Fitting a nanobody to an eL8-family protein

The site on this target, a ribosomal protein eL8/eL30/eS12/Gadd45 domain-containing protein from Bacillota, posed a problem of mixed chemistry. Its helices and loops placed leucines and aromatic rings beside charged and polar groups, and burying a polar group is costly unless something replaces the water it loses.

Target sequence: MNKFYSLLGLGMKAGYLKSGEMGCEIAIKKRKCRLLIIASDASENTKSKFIKLTRRYGTKYIIYGDKTTLGSSIGKTLISTIAVCDENFSKAIVKLL

Starting nanobody (VHH): QVQLVESGGGMVQPGGSLRLSCAASGFTFSDYYMSWVRRAPGKGPEWVSTILPDGDSTNYADSVKGRFTISRDNAKNTLYLQMNSLKPEDTALYYCAAFNIESYEEHWGQGTQVTVSS

Every structure and binding outcome here was computed, and none was measured. Each candidate was made from, and compared with, the template, meaning the best design so far. Residues were numbered sequentially along each chain, not by an antibody scheme.

1. N100D changed a CDR3 asparagine that only grazed the target's Leu10. In the prediction, the edit appeared to compromise binding. No reliable pose emerged, and so marginal a contact did not explain why adding a negative charge mattered.

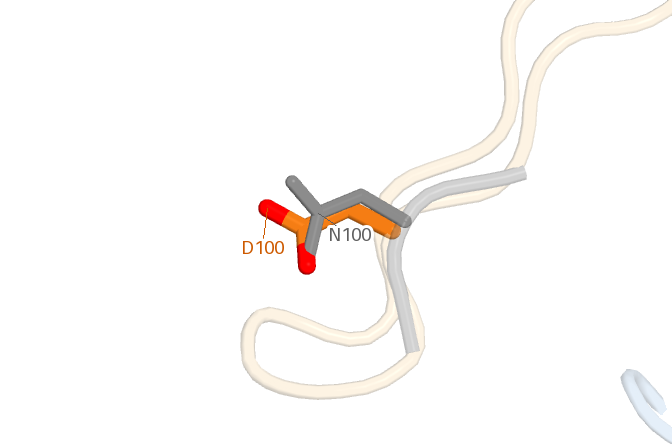
N100D, with no target residue near enough to draw; close-ups show the old side chain in gray, the new in orange and any target residues in blue. Dashes in these pictures mark polar contacts in a single prediction; the text counts only contacts that most of the models share.

2. Y33F removed the hydroxyl from Tyr33 in CDR1, which lay against the target's Tyr16 and Phe89 and hydrogen-bonded to its Asp86. Predicted affinity decreased relative to the template. The candidate could not be placed with confidence. Since phenylalanine kept the ring, the missing hydrogen bond was the likely cause.

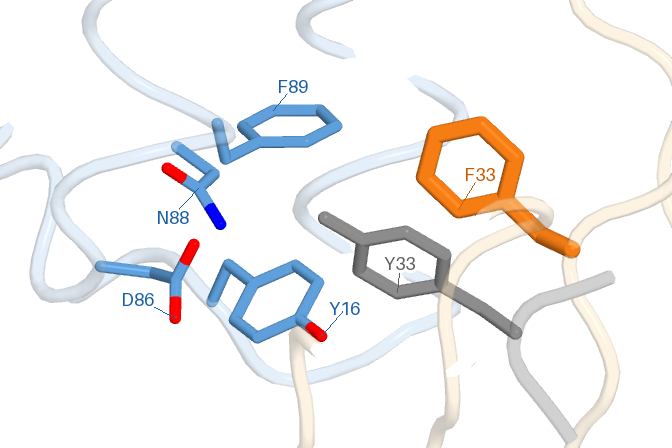
Y33F beside target Tyr16, Asp86, Asn88 and Phe89.

3. I101M replaced a CDR3 isoleucine resting on the target's Phe89. This variant was predicted to bind less strongly. Its placement was uncertain, but flexible methionine may have fitted the ring less well than compact, branched isoleucine.

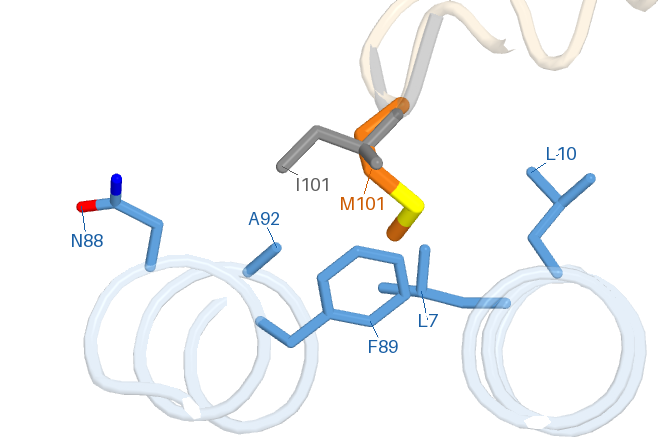
I101M laid onto the template's pose, near target Leu7, Asn88 and Phe89.

4. Y33S put serine in place of the tyrosine that met the target's Tyr16, Phe89 and Asp86. The binder's modelled grip loosened. No dependable pose was found. Serine kept a hydroxyl, but it lacked the ring and was probably too short to reach that aspartate.

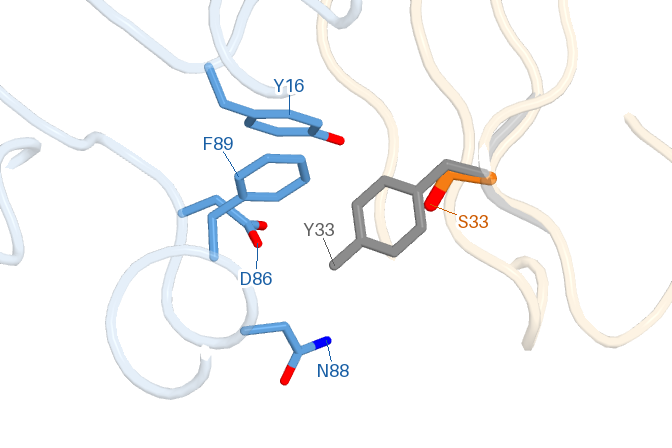
Y33S laid onto the template's pose, near target Tyr16, Asp86 and Phe89.

5. F99L exchanged the CDR3 phenylalanine lying over the target's Lys13 and Ala14 for leucine. Following this edit, the binder was predicted to bind far more tightly, and it became the template. The pose shifted, and Leu99 reached the target's Leu10 while keeping both earlier partners. The binder's Thr50 also settled against target Ala14, and its Trp108 against target Lys13. The smaller side chain may have eased the fit along the helix in this particular sequence.

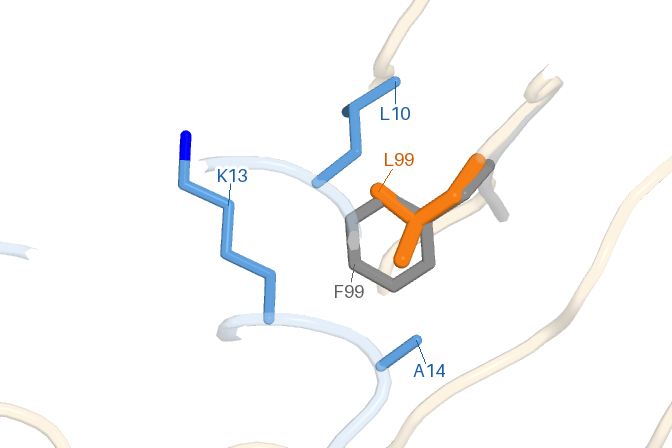
F99L beside target Leu10, Lys13 and Ala14.

6. Y33I replaced the tyrosine that contacted the target's Tyr16 and Phe89 and now hydrogen-bonded to both its Asp86 and Asn88. The candidate showed a large loss in computed affinity. It had no convincing pose, suggesting that hydrophobic bulk could not stand in for a ring tipped with a hydroxyl.

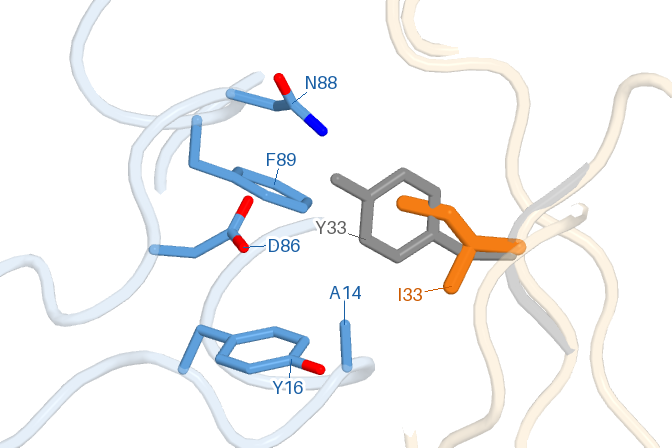
Y33I laid onto the template's pose, near target Tyr16, Asp86, Asn88 and Phe89.

7. L99D introduced aspartate where leucine touched the target's Leu10, Lys13 and Ala14. The edit appeared to compromise predicted binding severely. The complex was left ill-defined. Despite the nearby lysine, burying a carboxylate against a largely nonpolar patch was probably too costly.

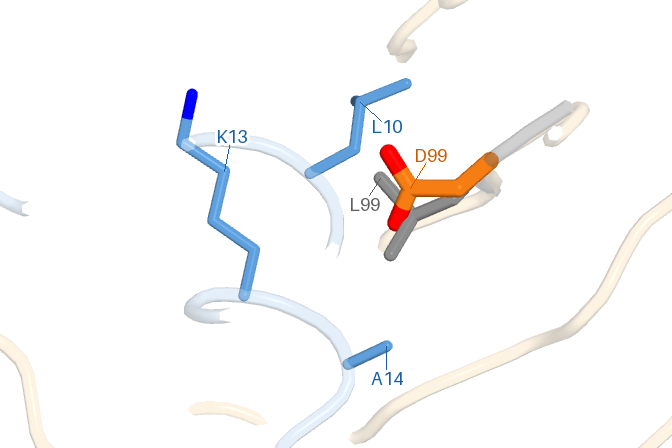
L99D laid onto the template's pose, near target Leu10, Lys13 and Ala14.

8. L52N and E105T came together. Leu52 in CDR2 had leaned on the target's Tyr16, while Glu105 in CDR3 had just brushed its Leu10. Predicted affinity increased, and both edits entered the template. Asn52 held no lasting contact, Thr105 still skimmed that leucine, and the binder's Asn59 lost its packing with target Tyr16. These contacts did not explain the gain, and neither edit could be credited alone.

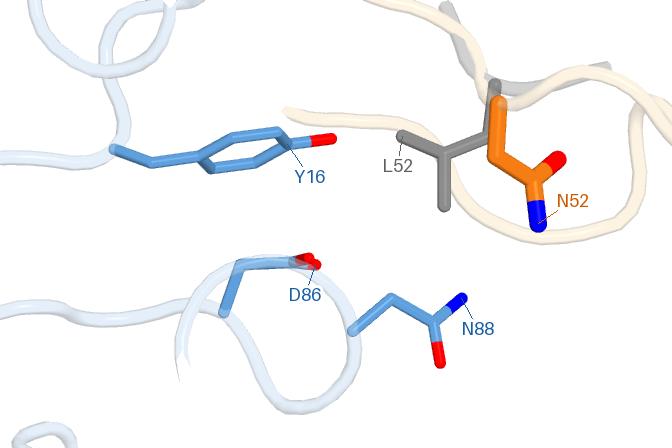
L52N beside target Tyr16, Asp86 and Asn88.

9. S35G removed a CDR1 side chain that scarcely reached the target's Lys13 and Ala14. The variant was expected to bind far less strongly. Gly35 made no stable contact, and the binder's framework Trp47 lost its hydrogen bond to the target's Ala14 backbone and its packing there and at Gly15, meeting Lys13 instead. The binder's Ser57 and Asn59 gained hydrogen bonds to target Tyr16 and the Ala14 backbone, respectively. Serine therefore seemed to matter indirectly, perhaps by positioning the tryptophan.

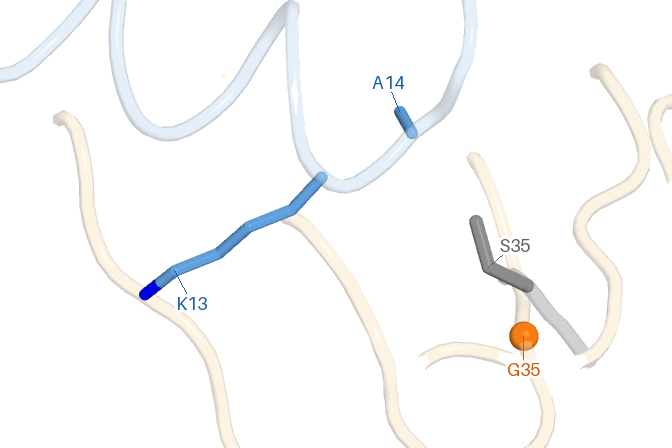
S35G beside target Lys13 and Ala14.

10. T50M altered a CDR2 threonine that hydrogen-bonded to the target's Ala14 backbone and sat against that residue and Tyr16. The modelled grip loosened greatly. No trustworthy pose remained. Methionine had no hydroxyl to offer and was probably too long for the space.

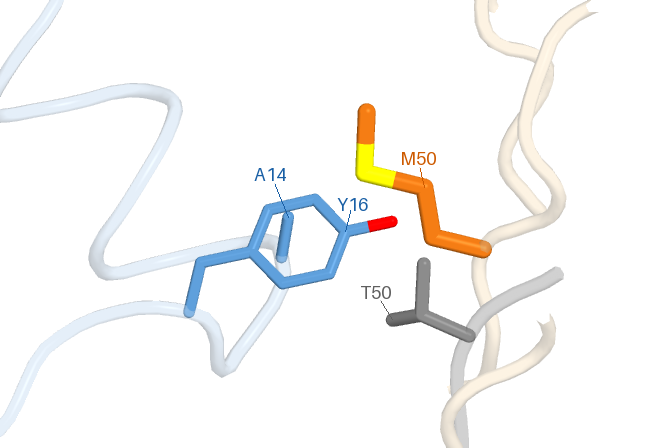
T50M beside target Ala14 and Tyr16.

11. E106D shortened a CDR3 glutamate that lay along the target's Leu10 and Lys13 and formed a salt bridge with the lysine. Following the edit, the binder was predicted to bind less tightly. Asp106 kept all these interactions, so the contacts left the loss unexplained, though a shorter reach might have strained their geometry.

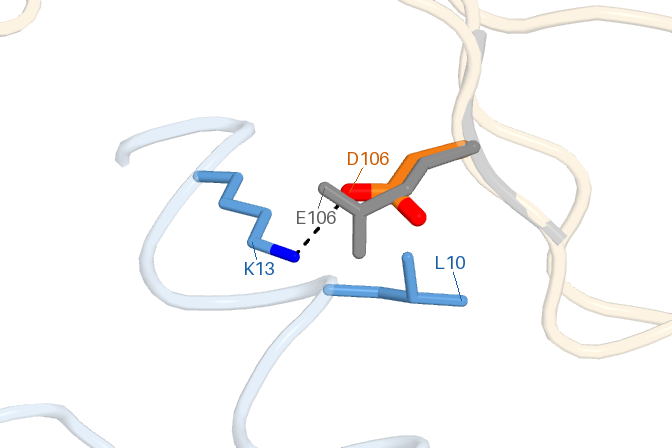
E106D beside target Leu10 and Lys13.

12. S35Y placed a large ring where serine had lightly touched the target's Lys13 and Ala14. The candidate showed a steep loss in predicted affinity. Tyr35 pressed on target Ala14, while the binder's Leu99 lost target Lys13 and Ala14 and gained Phe89. The binder's Glu106 came away from target Leu10, which its Tyr104 now met, and its Tyr33 added packing against target Asp86. The new ring probably crowded its neighbours out of their seats.

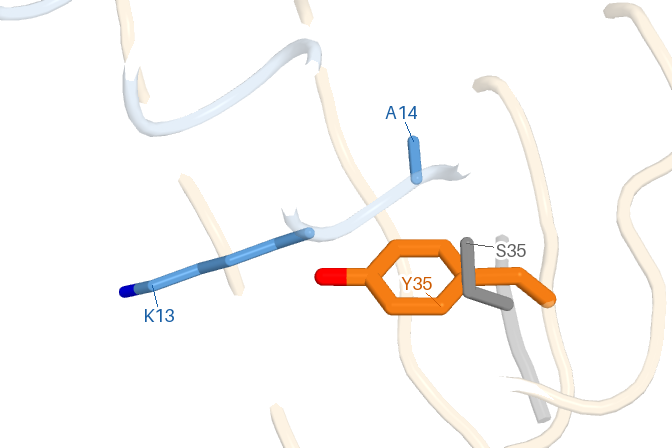
S35Y beside target Lys13 and Ala14.

13. L99F returned phenylalanine to the position where leucine contacted the target's Leu10, Lys13 and Ala14. In the prediction, the edit appeared to boost binding, and this candidate became the template. Phe99 kept the same partners, although the binder's Thr50 lost its packing with target Ala14, as did its Trp108 with target Lys13. The contacts did not account for the gain. Since the opposite edit had helped in candidate 5, the preference may have depended on the binder's intervening L52N and E105T edits.

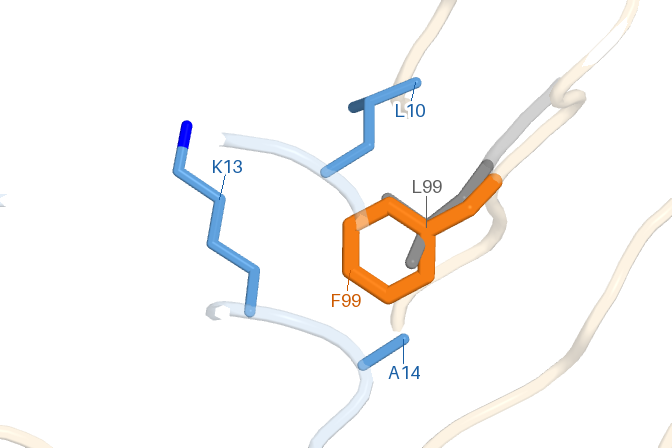
L99F beside target Leu10, Lys13 and Ala14.

14. T50L replaced the threonine that hydrogen-bonded to the target's Ala14 backbone and touched its Tyr16. Computed affinity decreased sharply relative to the template. The candidate had no well-defined pose. Like methionine, leucine added bulk and removed the hydroxyl, and either change could have been responsible.

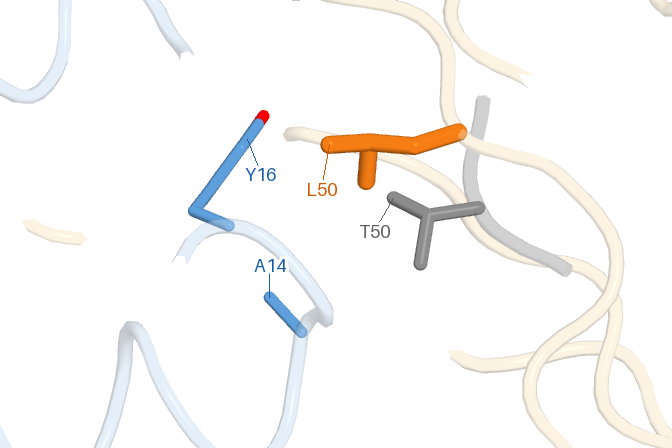
T50L beside target Ala14 and Tyr16.

15. T105M changed a threonine in glancing contact with the target's Leu10. The variant was predicted to bind about as strongly, and the template kept Thr105. Met105 found no consistent partner, suggesting that this position lay at the edge of the interface.

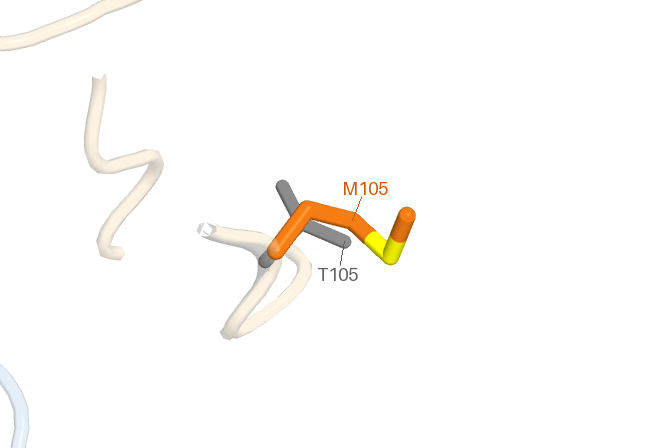
T105M, with no target residue near enough to draw.

16. Y104A trimmed a CDR3 tyrosine resting against the target's Lys3 and Leu7. The predicted grip loosened. Ala104 still touched both, and the backbone of the binder's Glu102 gained a hydrogen bond to that lysine, but its Ile101 lost contact with target Leu7. A methyl group probably covered this end of the helix less fully than a ring.

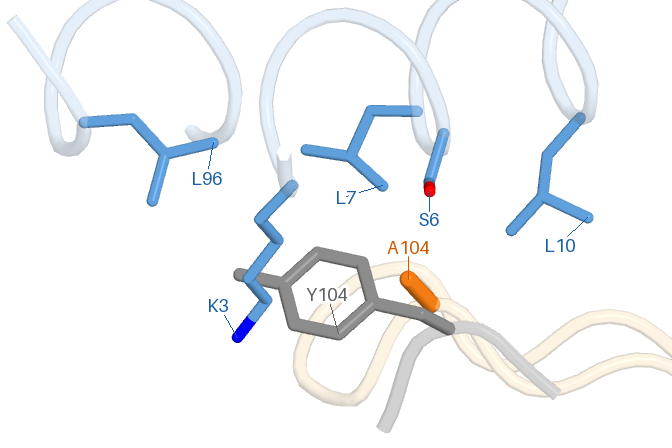
Y104A beside target Lys3, Ser6, Leu7, Leu10 and Leu96.

17. Y33E substituted glutamate for the tyrosine that lay against the target's Tyr16 and Phe89 and hydrogen-bonded to its Asp86 and Asn88. Afterwards, the binder was expected to bind far less tightly. It could not be positioned reliably. Besides removing the ring, the edit probably brought negative charge too near that aspartate.

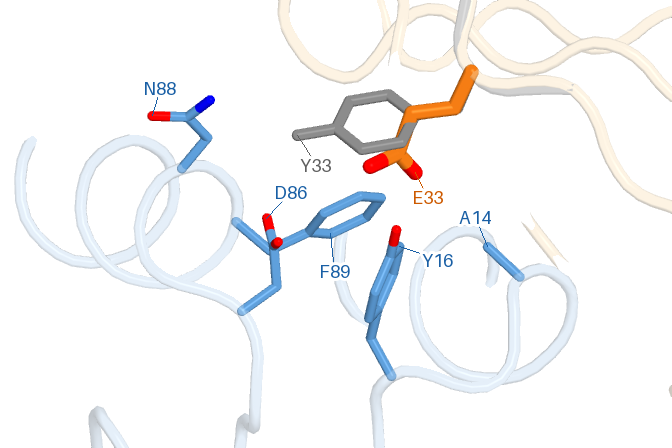
Y33E laid onto the template's pose, near target Tyr16, Asp86, Asn88 and Phe89.

18. Y33S and F99M replaced two binder rings at once. Tyr33 had engaged the target's Tyr16, Asp86, Asn88 and Phe89, and Phe99 its Leu10, Lys13 and Ala14. The candidate showed a large loss in modelled affinity. No credible pose emerged. Y33S had been unfavorable alone in candidate 4 and plausibly contributed, but the effect of F99M was not isolated.

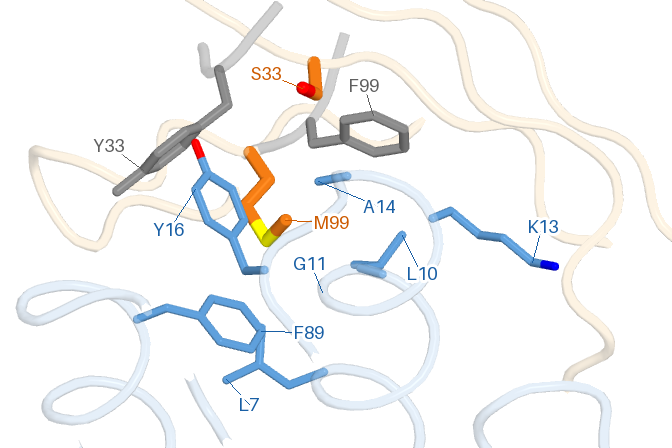
Y33S and F99M near target Leu10, Lys13, Ala14, Tyr16 and Phe89.

19. I101Q put glutamine where isoleucine nestled among the target's Leu7, Asn88 and Phe89. The edit appeared to compromise predicted binding greatly. The pose became uncertain, possibly because a flexible side chain ending in a polar amide suited this mostly hydrophobic hollow poorly.

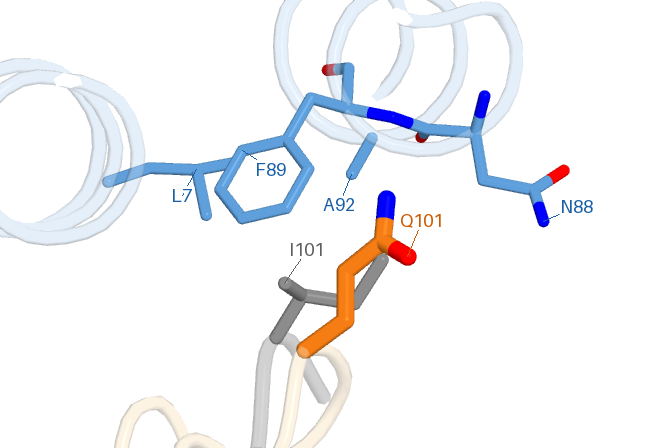
I101Q laid onto the template's pose, near target Leu7, Asn88, Phe89 and Ala92.

The best design overall was candidate 13: QVQLVESGGGMVQPGGSLRLSCAASGFTFSDYYMSWVRRAPGKGPEWVSTINPDGDSTNYADSVKGRFTISRDNAKNTLYLQMNSLKPEDTALYYCAAFNIESYTEHWGQGTQVTVSS

It had a confidently modelled interface and was predicted to bind far better than the start. Because binder position 99 had passed through leucine and back to phenylalanine, only L52N and E105T distinguished the two sequences.

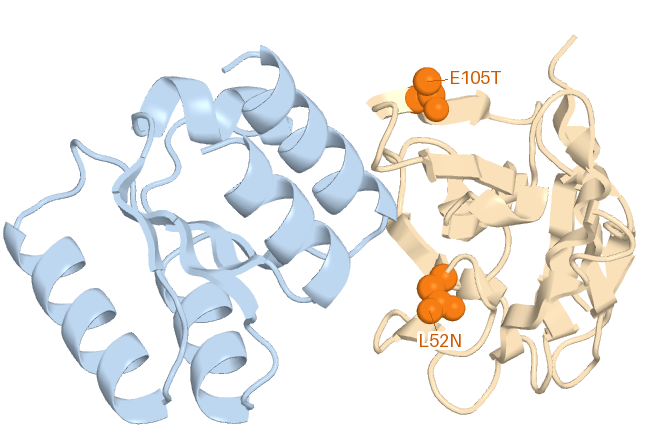
The final complex, with the target pale blue, the binder pale orange and the side chains changed by L52N and E105T as orange spheres.

Against this target, the predictions favored hydrophobic packing along the helices, secured by well-placed polar groups. At binder position 33 they favored tyrosine, with its ring against the target's Tyr16 and Phe89 and its hydroxyl reaching Asp86 and Asn88. The binder's Trp47 and small, hydroxyl-bearing Thr50 supplied hydrogen bonds to the target's Ala14 backbone, apparently supported by binder Ser35.

In CDR3, they favored phenylalanine or leucine at 99, depending on the surrounding sequence, along with branched isoleucine at 101, tyrosine at 104 and glutamate at 106 to pair with the target's Lys13. Binder Asn52 and Thr105 were favored as a pair despite little direct contact, and 105 also tolerated methionine. The predictions argued against acidic residues at binder positions 33, 99 and 100, flexible or polar replacements at 101, bulky hydrophobic residues at 50, shorter side chains at 104 and 106, and either glycine or a large ring at 35.